# An antibody Fv against a helix-turn-helix protein

The starting design is an antibody Fv that sits across a helix of its target, a helix-turn-helix type 11 domain-containing protein from Hominifimenecus microfluidus.

Target: MIDKDILKHIPYGRKNAKSRFAIAAEIGITERAFRSAIERLNKSGEILVIADQKAGGYFIPKLPEDRAYKEAYLRQGWSRVKEESKKLRAMAPERYAKKSKEVPGQLTLDLEGGANG

Starting design: VH: EVQLVESGGDLVKPGGSLKLSCAASGFTFSSYVMSWVRQTPDKRLEWVATISDSGSRTYYPDTVKGRFTISRDNAKNTLYLQMSSLKSEDTAMYYCTRLGEGRPGAEDDRPYWGQGTSVTVSS VL: NIMMTQSPSSLAVSAGEKVTMNCKSSQSLFDDEDNINLLAWYQQKPGQSPKLLIYWASTRASGVPDRFTGSGSGTDFTLTISSVQTEDLAVYYCHQLGSYPYLTFGGGTKLEIK

Predicted complex (target, then binder):
């Protein structure tokens, strides 16, 4: 099954969230295959599918109703990126030690962490 | 209030057929995966069939595959189990269930069982 | 296809005693997305339909007394009743959701009160 065909089965709006087990059962695939397909779809950037245990599972955020939930999900994602950047710098200090003497235009992974500077 | 009411259980001879029904109320029936679970005389619980929300997909253990058909009519809020080629080992209490997907703290994932309908397969 | 094995098949105890029963699955029931175990315990009293006691291996369902404790992870799970009461006479079943929509139950543990 093509990943885009799975989107037809994802509920629209947080109040309609469904468990991955129910959605996978409707499609006829394993829940693991379902999770993998959602990860690929989210990485494509074409659509955002949110998994929220408190909501009951998976949904596509409905704007403006779900804006706060979408923003919280993205903030959590950026927080994980910031923490991973810190790990990479710690694992290879010799590679990143020179970043403290940065010349304008040099790439630094921690500069993209949103509002925290 | 969620209610699941089974009917159609009977005494049938081996090789016979029987159709069970389950009337659902108190929830949006078309939004839930439904299952049949049976309890044999020795008190073992055995899953029999599962049907997806829309009815487009059905799932069975090998013990009943090819003999039993689960179906649903979402307009009538009714779940069905068509049984054929019945054997003595199919003798059981048959429960209509909404067992949820493992999140029973939420109202929409709380498990519900009917009271059961009795099927006896005997010469 | 996940096989579920319960032990013992039956036991009899006096009121007030501690009871432990076990459930083993042929495959891990750990869910790495939500960090939970997809294992439930049901209680079935004589003449009644099964009633949920424990979900996610260790979380008590609403209205279940705190004498019921679920524990374990992966493939090995335990239900403990800390001080058995006469109304606890029932058959107890474990139930797995790891291969949903394919479901299986353990064979049950019958608890009798002397």
């Amino acid at each position: 099954m093509i990943d885009k065909d799975i989107l037809k089965h994802i509920p629209y709006g947080r109040k309609n969230a469904k468990s991955r087990f129910a959605i996978a059962a409707e499609i006829g695939i394993t829940e693991r295959a379902f999770r993998s397909a959602i990860e690929r779809l989210n990485k494509s950037g074409e659509i955002l599918v949110i998994a929220d245990q408190k909501a009951g599972g998976y949904f596509i955020p409905k704007l403006p109703e779900d804006r706060a939930y979408k923003e919280a999900y993205l903030r959590q994602g950026w927080s994980r990126v910031k923490e991973e950047s810190k790990k990479l710098r710690a694992m290879a200090p010799e590679r990143y030690a020179k970043k403290s003497k940065e010349v304008p235009g040099q790439l630094t992974l921690d500069l993209e962490g949103g509002a925290n500077g | 209030e969620v209610q699941l009411v089974e009917s159609g259980g009977d005494l049938v001879k081996p090789g016979g057929s029987l159709k069970l029904s389950c009337a659902a109320s108190g929830f949006t029936f078309s939004s839930y995966v439904m299952s049949w679970v049976r309890q044999t005389p020795d008190k073992r619980l055995e899953w029999v069939a599962t049907i997806s929300d829309s009815g487009s997909r059905t799932y069975y253990p090998d013990t009943v595959k090819g003999r039993f058909t689960i179906s649903r009519d979402n307009a009538k809020n009714t779940l069905y189990l068509q049984m054929s080629s019945l054997k003595s080992e199919d003798t059981a209490m048959y429960y209509c269930t909404r067992l949820g997907e493992g999140r029973p703290g939420a109202e929409d994932d709380r498990p519900y069982w009917g009271q059961g309908t009795s099927v006896t397969v005997s010469s | 296809n996940i096989m579920m094995t319960q032990s013992p098949s039956s036991l009899a105890v006096s009121a007030g005693e501690k009871v432990t029963m076990n459930c083993k699955s042929s495959q891990s029931l750990f869910d790495d997305e939500d960090n939970i175990n997809l294992l439930a315990w049901y209680q079935q009293k004589p003449g009644q339909s099964p009633k949920l006691l424990i979900y996610w291996a260790s979380t008590r369902a609403s209205g279940v007394p705190d004498r019921f404790t679920g524990s374990g992870s992966g493939t090995d799970f335990t239900l403990t009743i800390s001080s058995v009461q006469t109304e606890d006479l029932a058959v107890y079943y474990c139930h797995q959701l790891g291969s949903y929509p394919y479901l299986t139950f353990g064979g049950g543990t019958k608890l009798e009160i002397k």

Numbering is sequential along each chain, rather than by an antibody scheme. Antibody residues are marked heavy or light, and all others belong to the target.

In CDR-H2, heavy S52, S54 and S56 hydrogen-bond to E26, while heavy Y59 rests on A25. Heavy E101 and light L38 and Y100 gather around F21. In CDR-L1, the acidic light D31, D32, E33 and D34 face R20 and R35.

Every structure and outcome here is computed, and none comes from an assay. Each variant is compared with the parent sequence, the best design up to that point.

## The heavy-chain loops

True or false: heavy R57W/light I36Y would boost predicted affinity.

Prediction: false; it falls sharply. In the parent, heavy R57 lies along E26, I27 and G28 and hydrogen-bonds to the I27 backbone, while light I36 grazes Q53. The variant has no reliable pose, so neither new ring can be singled out.

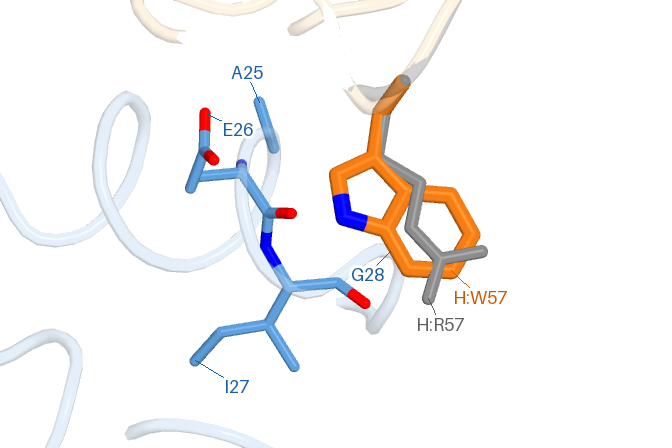
Heavy R57W overlaid on the parent's pose near A25, E26, I27 and G28, with the old side chain gray, the new one orange and target residues blue. Throughout, dashed lines are the polar contacts of just the one model drawn; the discussion ignores those that don't recur across predictions.

Does heavy S54N/R103L improve the modelled fit?

Prediction: no, binding is much worse, and the pose becomes uncertain. Heavy S54 hydrogen-bonds to E26, and heavy R103, in CDR-H3, touches G56. Leucine removes a positive charge near R20, but any benefit is hidden in this pair.

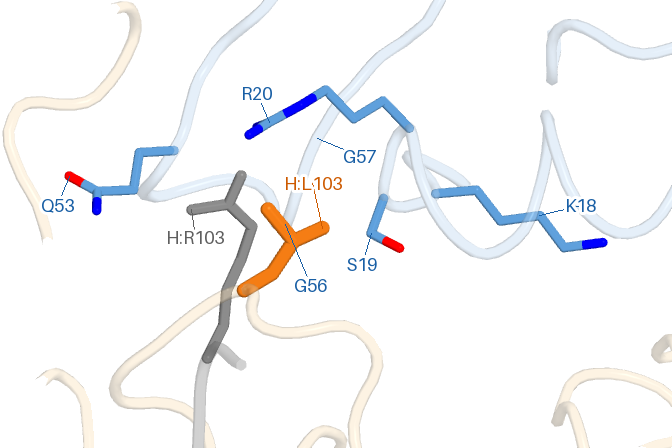
Heavy R103L overlaid on the parent's pose near R20, Q53 and G56.

A basic question: what does heavy E101H do to predicted affinity?

Prediction: it raises it. Glutamate at this CDR-H3 position only leans on S19 and F21. Histidine keeps the S19 contact and adds a backbone hydrogen bond there. A largely neutral ring may suit this spot better than an acid with no salt bridge. The variant becomes the parent sequence.

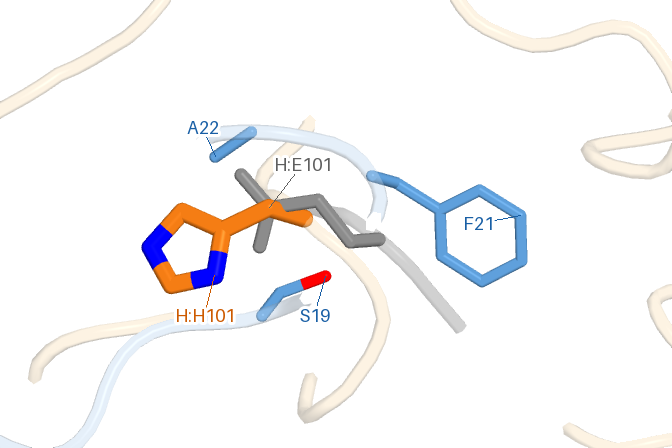
Heavy E101H beside S19, F21 and A22.

## Charged side chains around R20

True or false: heavy R57P/light E33S would strengthen modelled binding.

Prediction: false; it weakens greatly, with no dependable pose. Light E33 forms salt bridges with R20 and R35 and a hydrogen bond with Y58, and serine lacks its charge and reach. Proline, meanwhile, cannot supply the hydrogen bond of heavy R57. Either loss could matter.

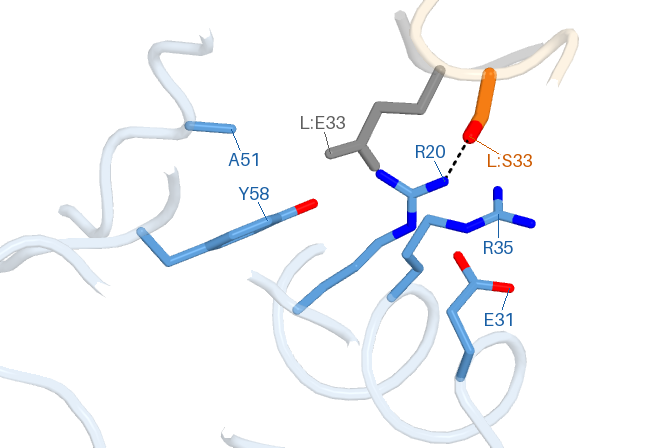
Light E33S with R20, R35 and Y58.

Does heavy R103K improve predicted complementarity?

Prediction: no, binding is about the same. In the current parent, heavy R103 lies against Q53 and hydrogen-bonds to its backbone. Lysine gives that up and sits near the like-charged R20. The contacts do not explain why this costs so little. The parent keeps arginine.

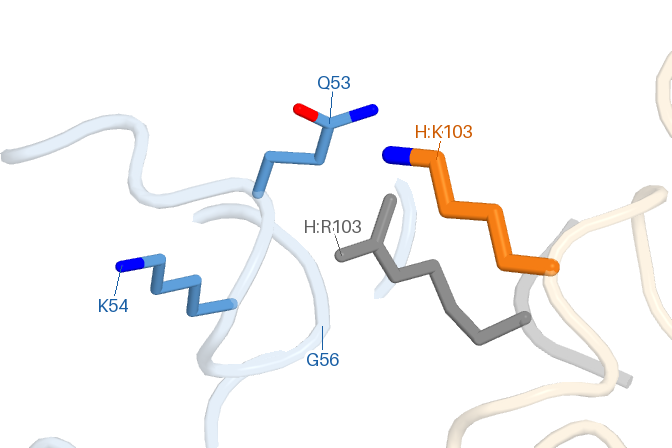
Heavy R103K near Q53, K54 and G56.

## The face of the helix

What does heavy S31T/S52Y do to expected affinity?

Prediction: it reduces it severely, leaving the pose unresolved. Heavy S31, in CDR-H1, only brushes K18, whereas heavy S52 is hydrogen-bonded snugly to E26. A tyrosine ring may not fit that space, though the threonine cannot be cleared.

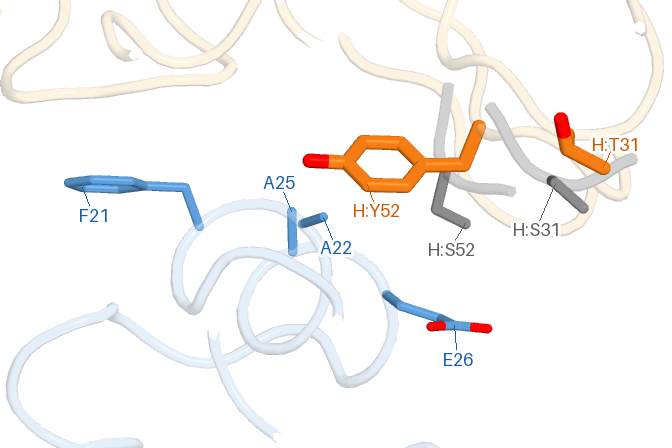
Heavy S52Y/S31T with A22, A25 and E26.

True or false: heavy Y59L/light Y100W would boost computed affinity.

Prediction: false; it drops steeply, and no convincing pose emerges. Heavy Y59 covers A25 and hydrogen-bonds to its backbone, which a leucine side chain cannot do. Light Y100, in CDR-L3, meets F21, where tryptophan might be too bulky.

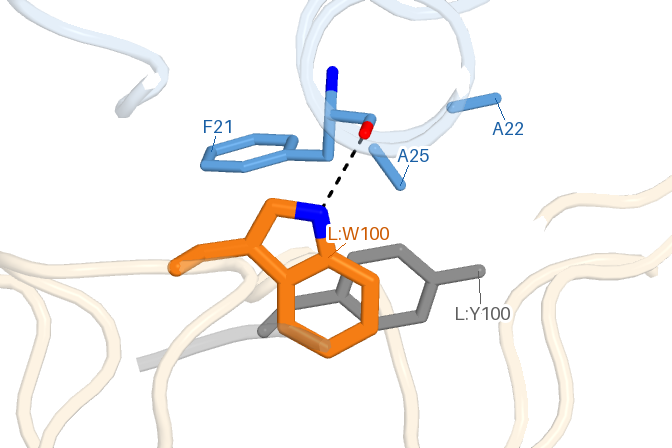
Light Y100W near F21, A22 and A25.

Does heavy D53Y/light I36W improve the modelled interface?

Prediction: yes, binding improves. Heavy position 53 trades its K18 salt bridge for packing against K18, A22 and E26, keeping its backbone hydrogen bond to E26. Light W36 settles on Q53, which isoleucine hardly reached and light D34 now leaves. Heavy S31 also gains a backbone hydrogen bond to K18. Broader surface coverage probably outweighs the lost charge pair, though the credit cannot be divided. Both mutations enter the parent sequence.

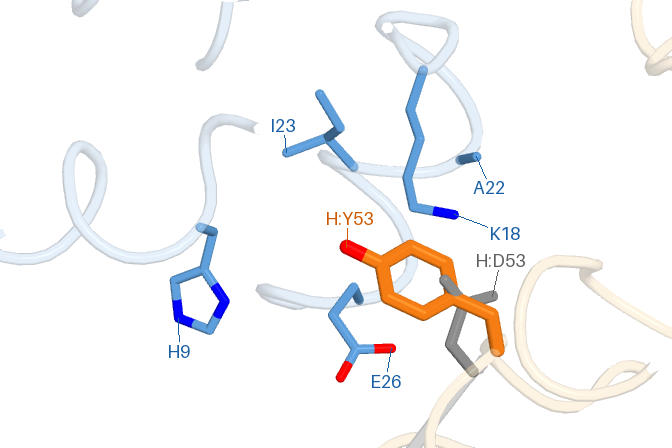
Heavy D53Y against K18, A22 and E26.

How does heavy V33F/light D31W affect predicted affinity?

Prediction: it lowers it greatly, with no trustworthy pose. Heavy V33, in CDR-H1, sits against A22, where phenylalanine may crowd the helix. Tryptophan also removes the salt bridge from light D31 to R20.

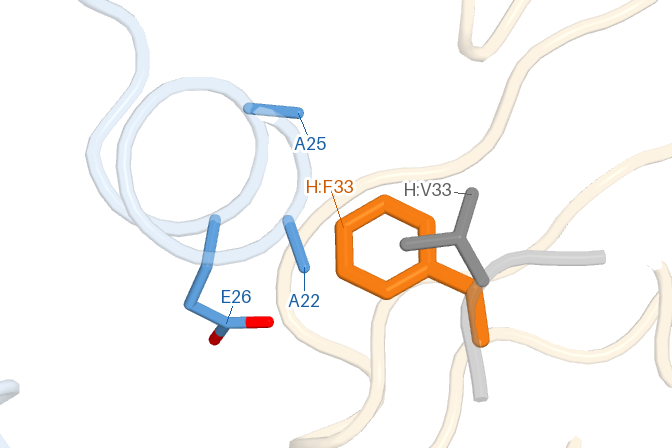
Heavy V33F near A22, A25 and E26.

True or false: heavy D108W/light L38V would tighten modelled binding.

Prediction: false; it weakens. In CDR-H3, heavy D108 scarcely meets G56, while tryptophan reaches S19, G56 and the Q53 backbone. But the shorter valine lets go of F21, heavy H101 loses S19, and heavy S31 loses its bond to K18. The new contacts apparently fail to repay those losses.

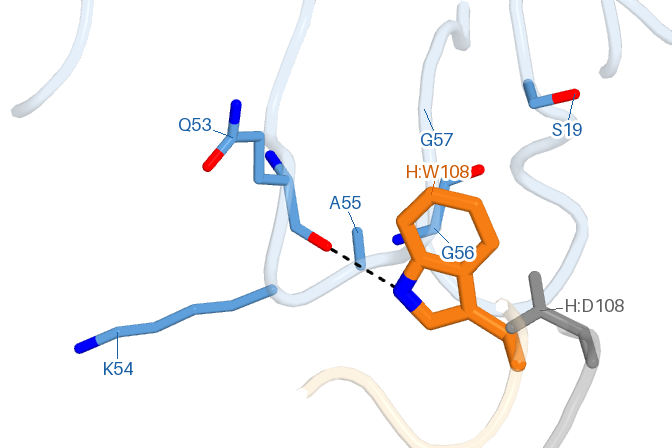
Heavy D108W among S19, Q53 and G56.

Does heavy R57D/light Y100G improve the predicted fit?

Prediction: no, binding is far worse, and the pose is in doubt. Aspartate replaces heavy R57 with a negative charge near E26, inviting repulsion. Glycine strips away the ring that meets F21. Either could be responsible.

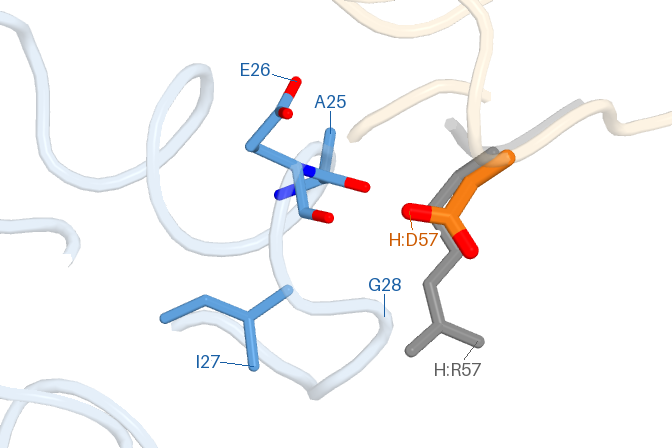
Heavy R57D overlaid on the parent's pose near E26, I27 and G28.

What does heavy S31N/S54K do to computed affinity?

Prediction: it leaves it about level. Both positions keep their backbone hydrogen bonds, to K18 and E26 respectively. Lysine exchanges serine's other bond to E26 for packing, without forming a salt bridge, and heavy S56 gains a backbone bond to E26. Backbone contacts may explain the tolerance. The parent is unchanged.

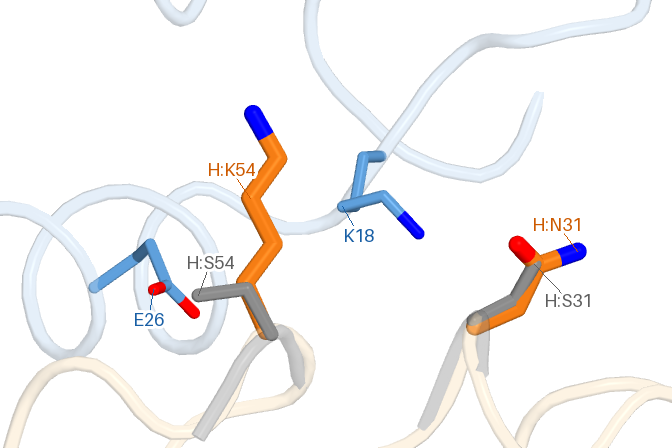
Heavy S54K/S31N with K18 and E26.

## The arginine patch and the end of the helix

True or false: light D32G/E33D would raise predicted affinity.

Prediction: false; it goes down. Glycine loses the salt bridge to R35. The shorter aspartate pairs with R32 and R35 but gives up R20 and Y58, and light D31 ends up near the like-charged E31. Reach seems to matter here as well as charge, although the two mutations are not separated.

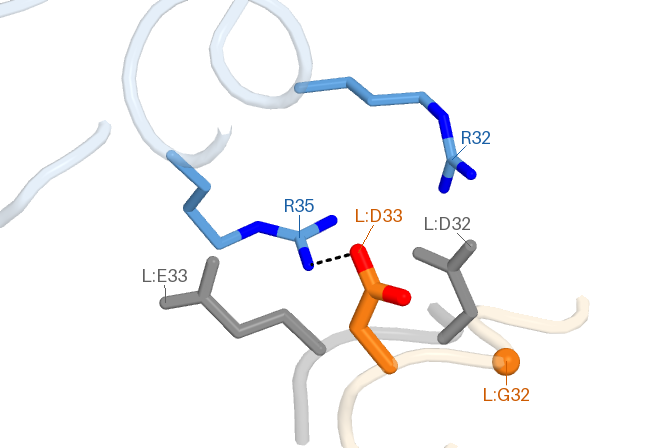
Light E33D/D32G near R32 and R35, with the parent overlaid on the variant's pose.

Does heavy Y59H/D108S improve modelled complementarity?

Prediction: no, binding worsens greatly. Histidine only skims A25 and loses tyrosine's hydrogen bond, while serine drops a faint contact with G56. Light P101 also leaves A25, and heavy H101 no longer lies against S19. The smaller ring at heavy 59 is the likelier cause.

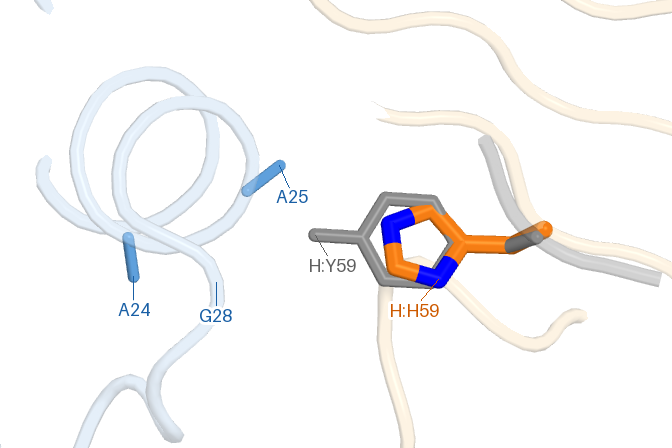
Heavy Y59H near A24, A25 and G28.

And what does heavy Y59N/light L97F do to expected affinity?

Prediction: it reduces it sharply. Asparagine makes no lasting contact with the target, while light position 97, in CDR-L3, just grazes F21 with either side chain. This again suggests that A25 needs tyrosine's length and hydroxyl, though each replacement comes with a second mutation.

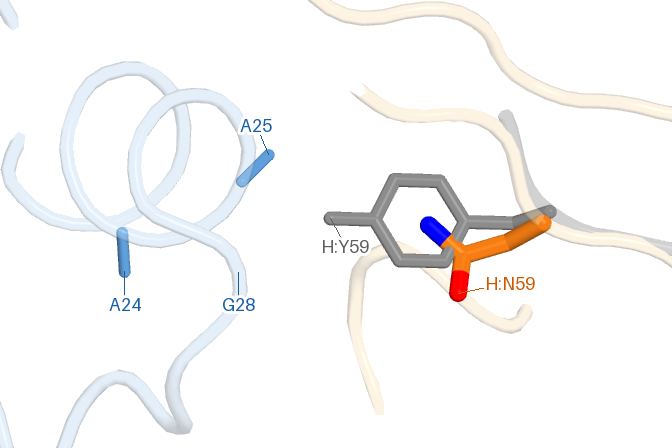
Heavy Y59N near A24, A25 and G28.

True or false: light P101D would boost modelled affinity.

Prediction: false; it declines. This CDR-L3 proline rests on A25, and aspartate loses that contact. Neighbouring light Y100 shifts from F21 to A24, and some heavy-chain hydrogen bonds rearrange. Proline probably offers both a nonpolar surface and a loop shape that positions the tyrosine.

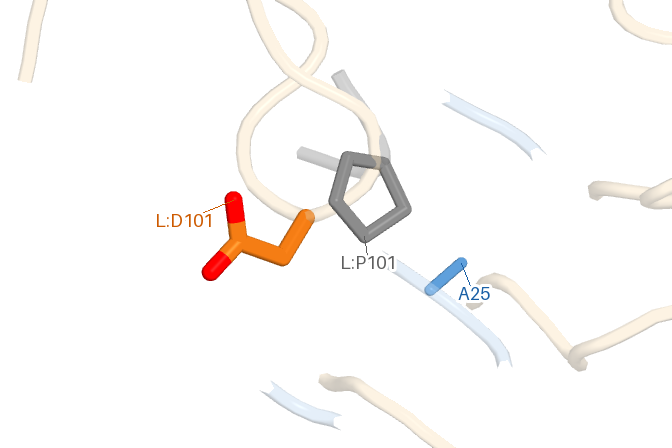
Light P101D beside A25.

Does heavy S31R/R57N improve the predicted interface?

Prediction: yes, binding improves. Heavy R31 keeps the backbone hydrogen bond to K18, despite bringing like charges together. Heavy N57 gives up arginine's contacts with I27 and G28 and hydrogen-bonds to the E26 backbone instead. The contacts do not readily explain the gain, and neither mutation can claim it alone. Both are carried forward.

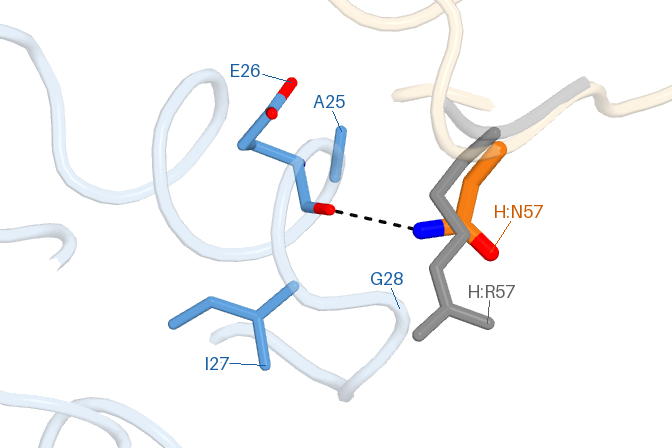
Heavy R57N near E26, I27 and G28.

## What this target wants

The best design combines heavy S31R/D53Y/R57N/E101H with light I36W. It has a confidently modelled interface and is predicted to bind far better than the starting design.

Final design: VH: EVQLVESGGDLVKPGGSLKLSCAASGFTFSRYVMSWVRQTPDKRLEWVATISYSGSNTYYPDTVKGRFTISRDNAKNTLYLQMSSLKSEDTAMYYCTRLGHGRPGAEDDRPYWGQGTSVTVSS VL: NIMMTQSPSSLAVSAGEKVTMNCKSSQSLFDDEDNWNLLAWYQQKPGQSPKLLIYWASTRASGVPDRFTGSGSGTDFTLTISSVQTEDLAVYYCHQLGSYPYLTFGGGTKLEIK

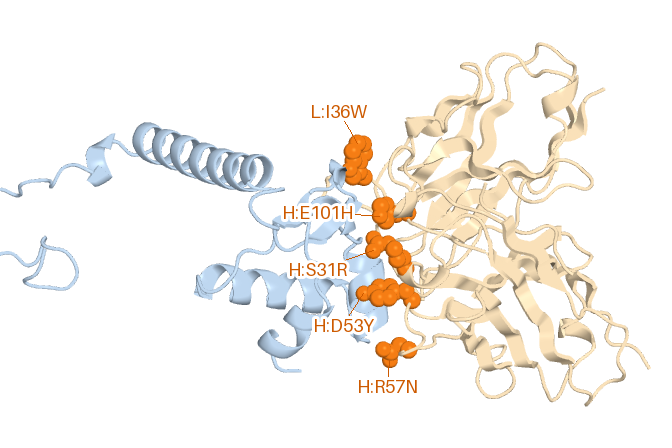
The whole final complex, with the target pale blue, the binder pale orange and side chains that differ from the start as orange spheres.

The predictions favor small hydrogen-bonding side chains around E26, as at heavy 52, 56 and 57, with more latitude at heavy 31 and 54. Along the helix they favor close packing: heavy V33 and Y53 on A22, heavy Y59 and light P101 on A25, and heavy H101 with light L38 and Y100 around F21. They also favor an acidic CDR-L1 against R20 and R35, with glutamate's reach at light 33, and light W36 against Q53.

They argue against replacing heavy Y59 or light P101, trimming the CDR-L1 acids or the side chains on F21, and putting large rings at heavy 33 or 52. Tryptophan, proline and aspartate at heavy 57 also appear only in much poorer variants. Most of these lessons come from paired mutations, so the firmest are the two changes isolated at position 101: the predictions prefer histidine to glutamate in the heavy chain, and proline to aspartate in the light.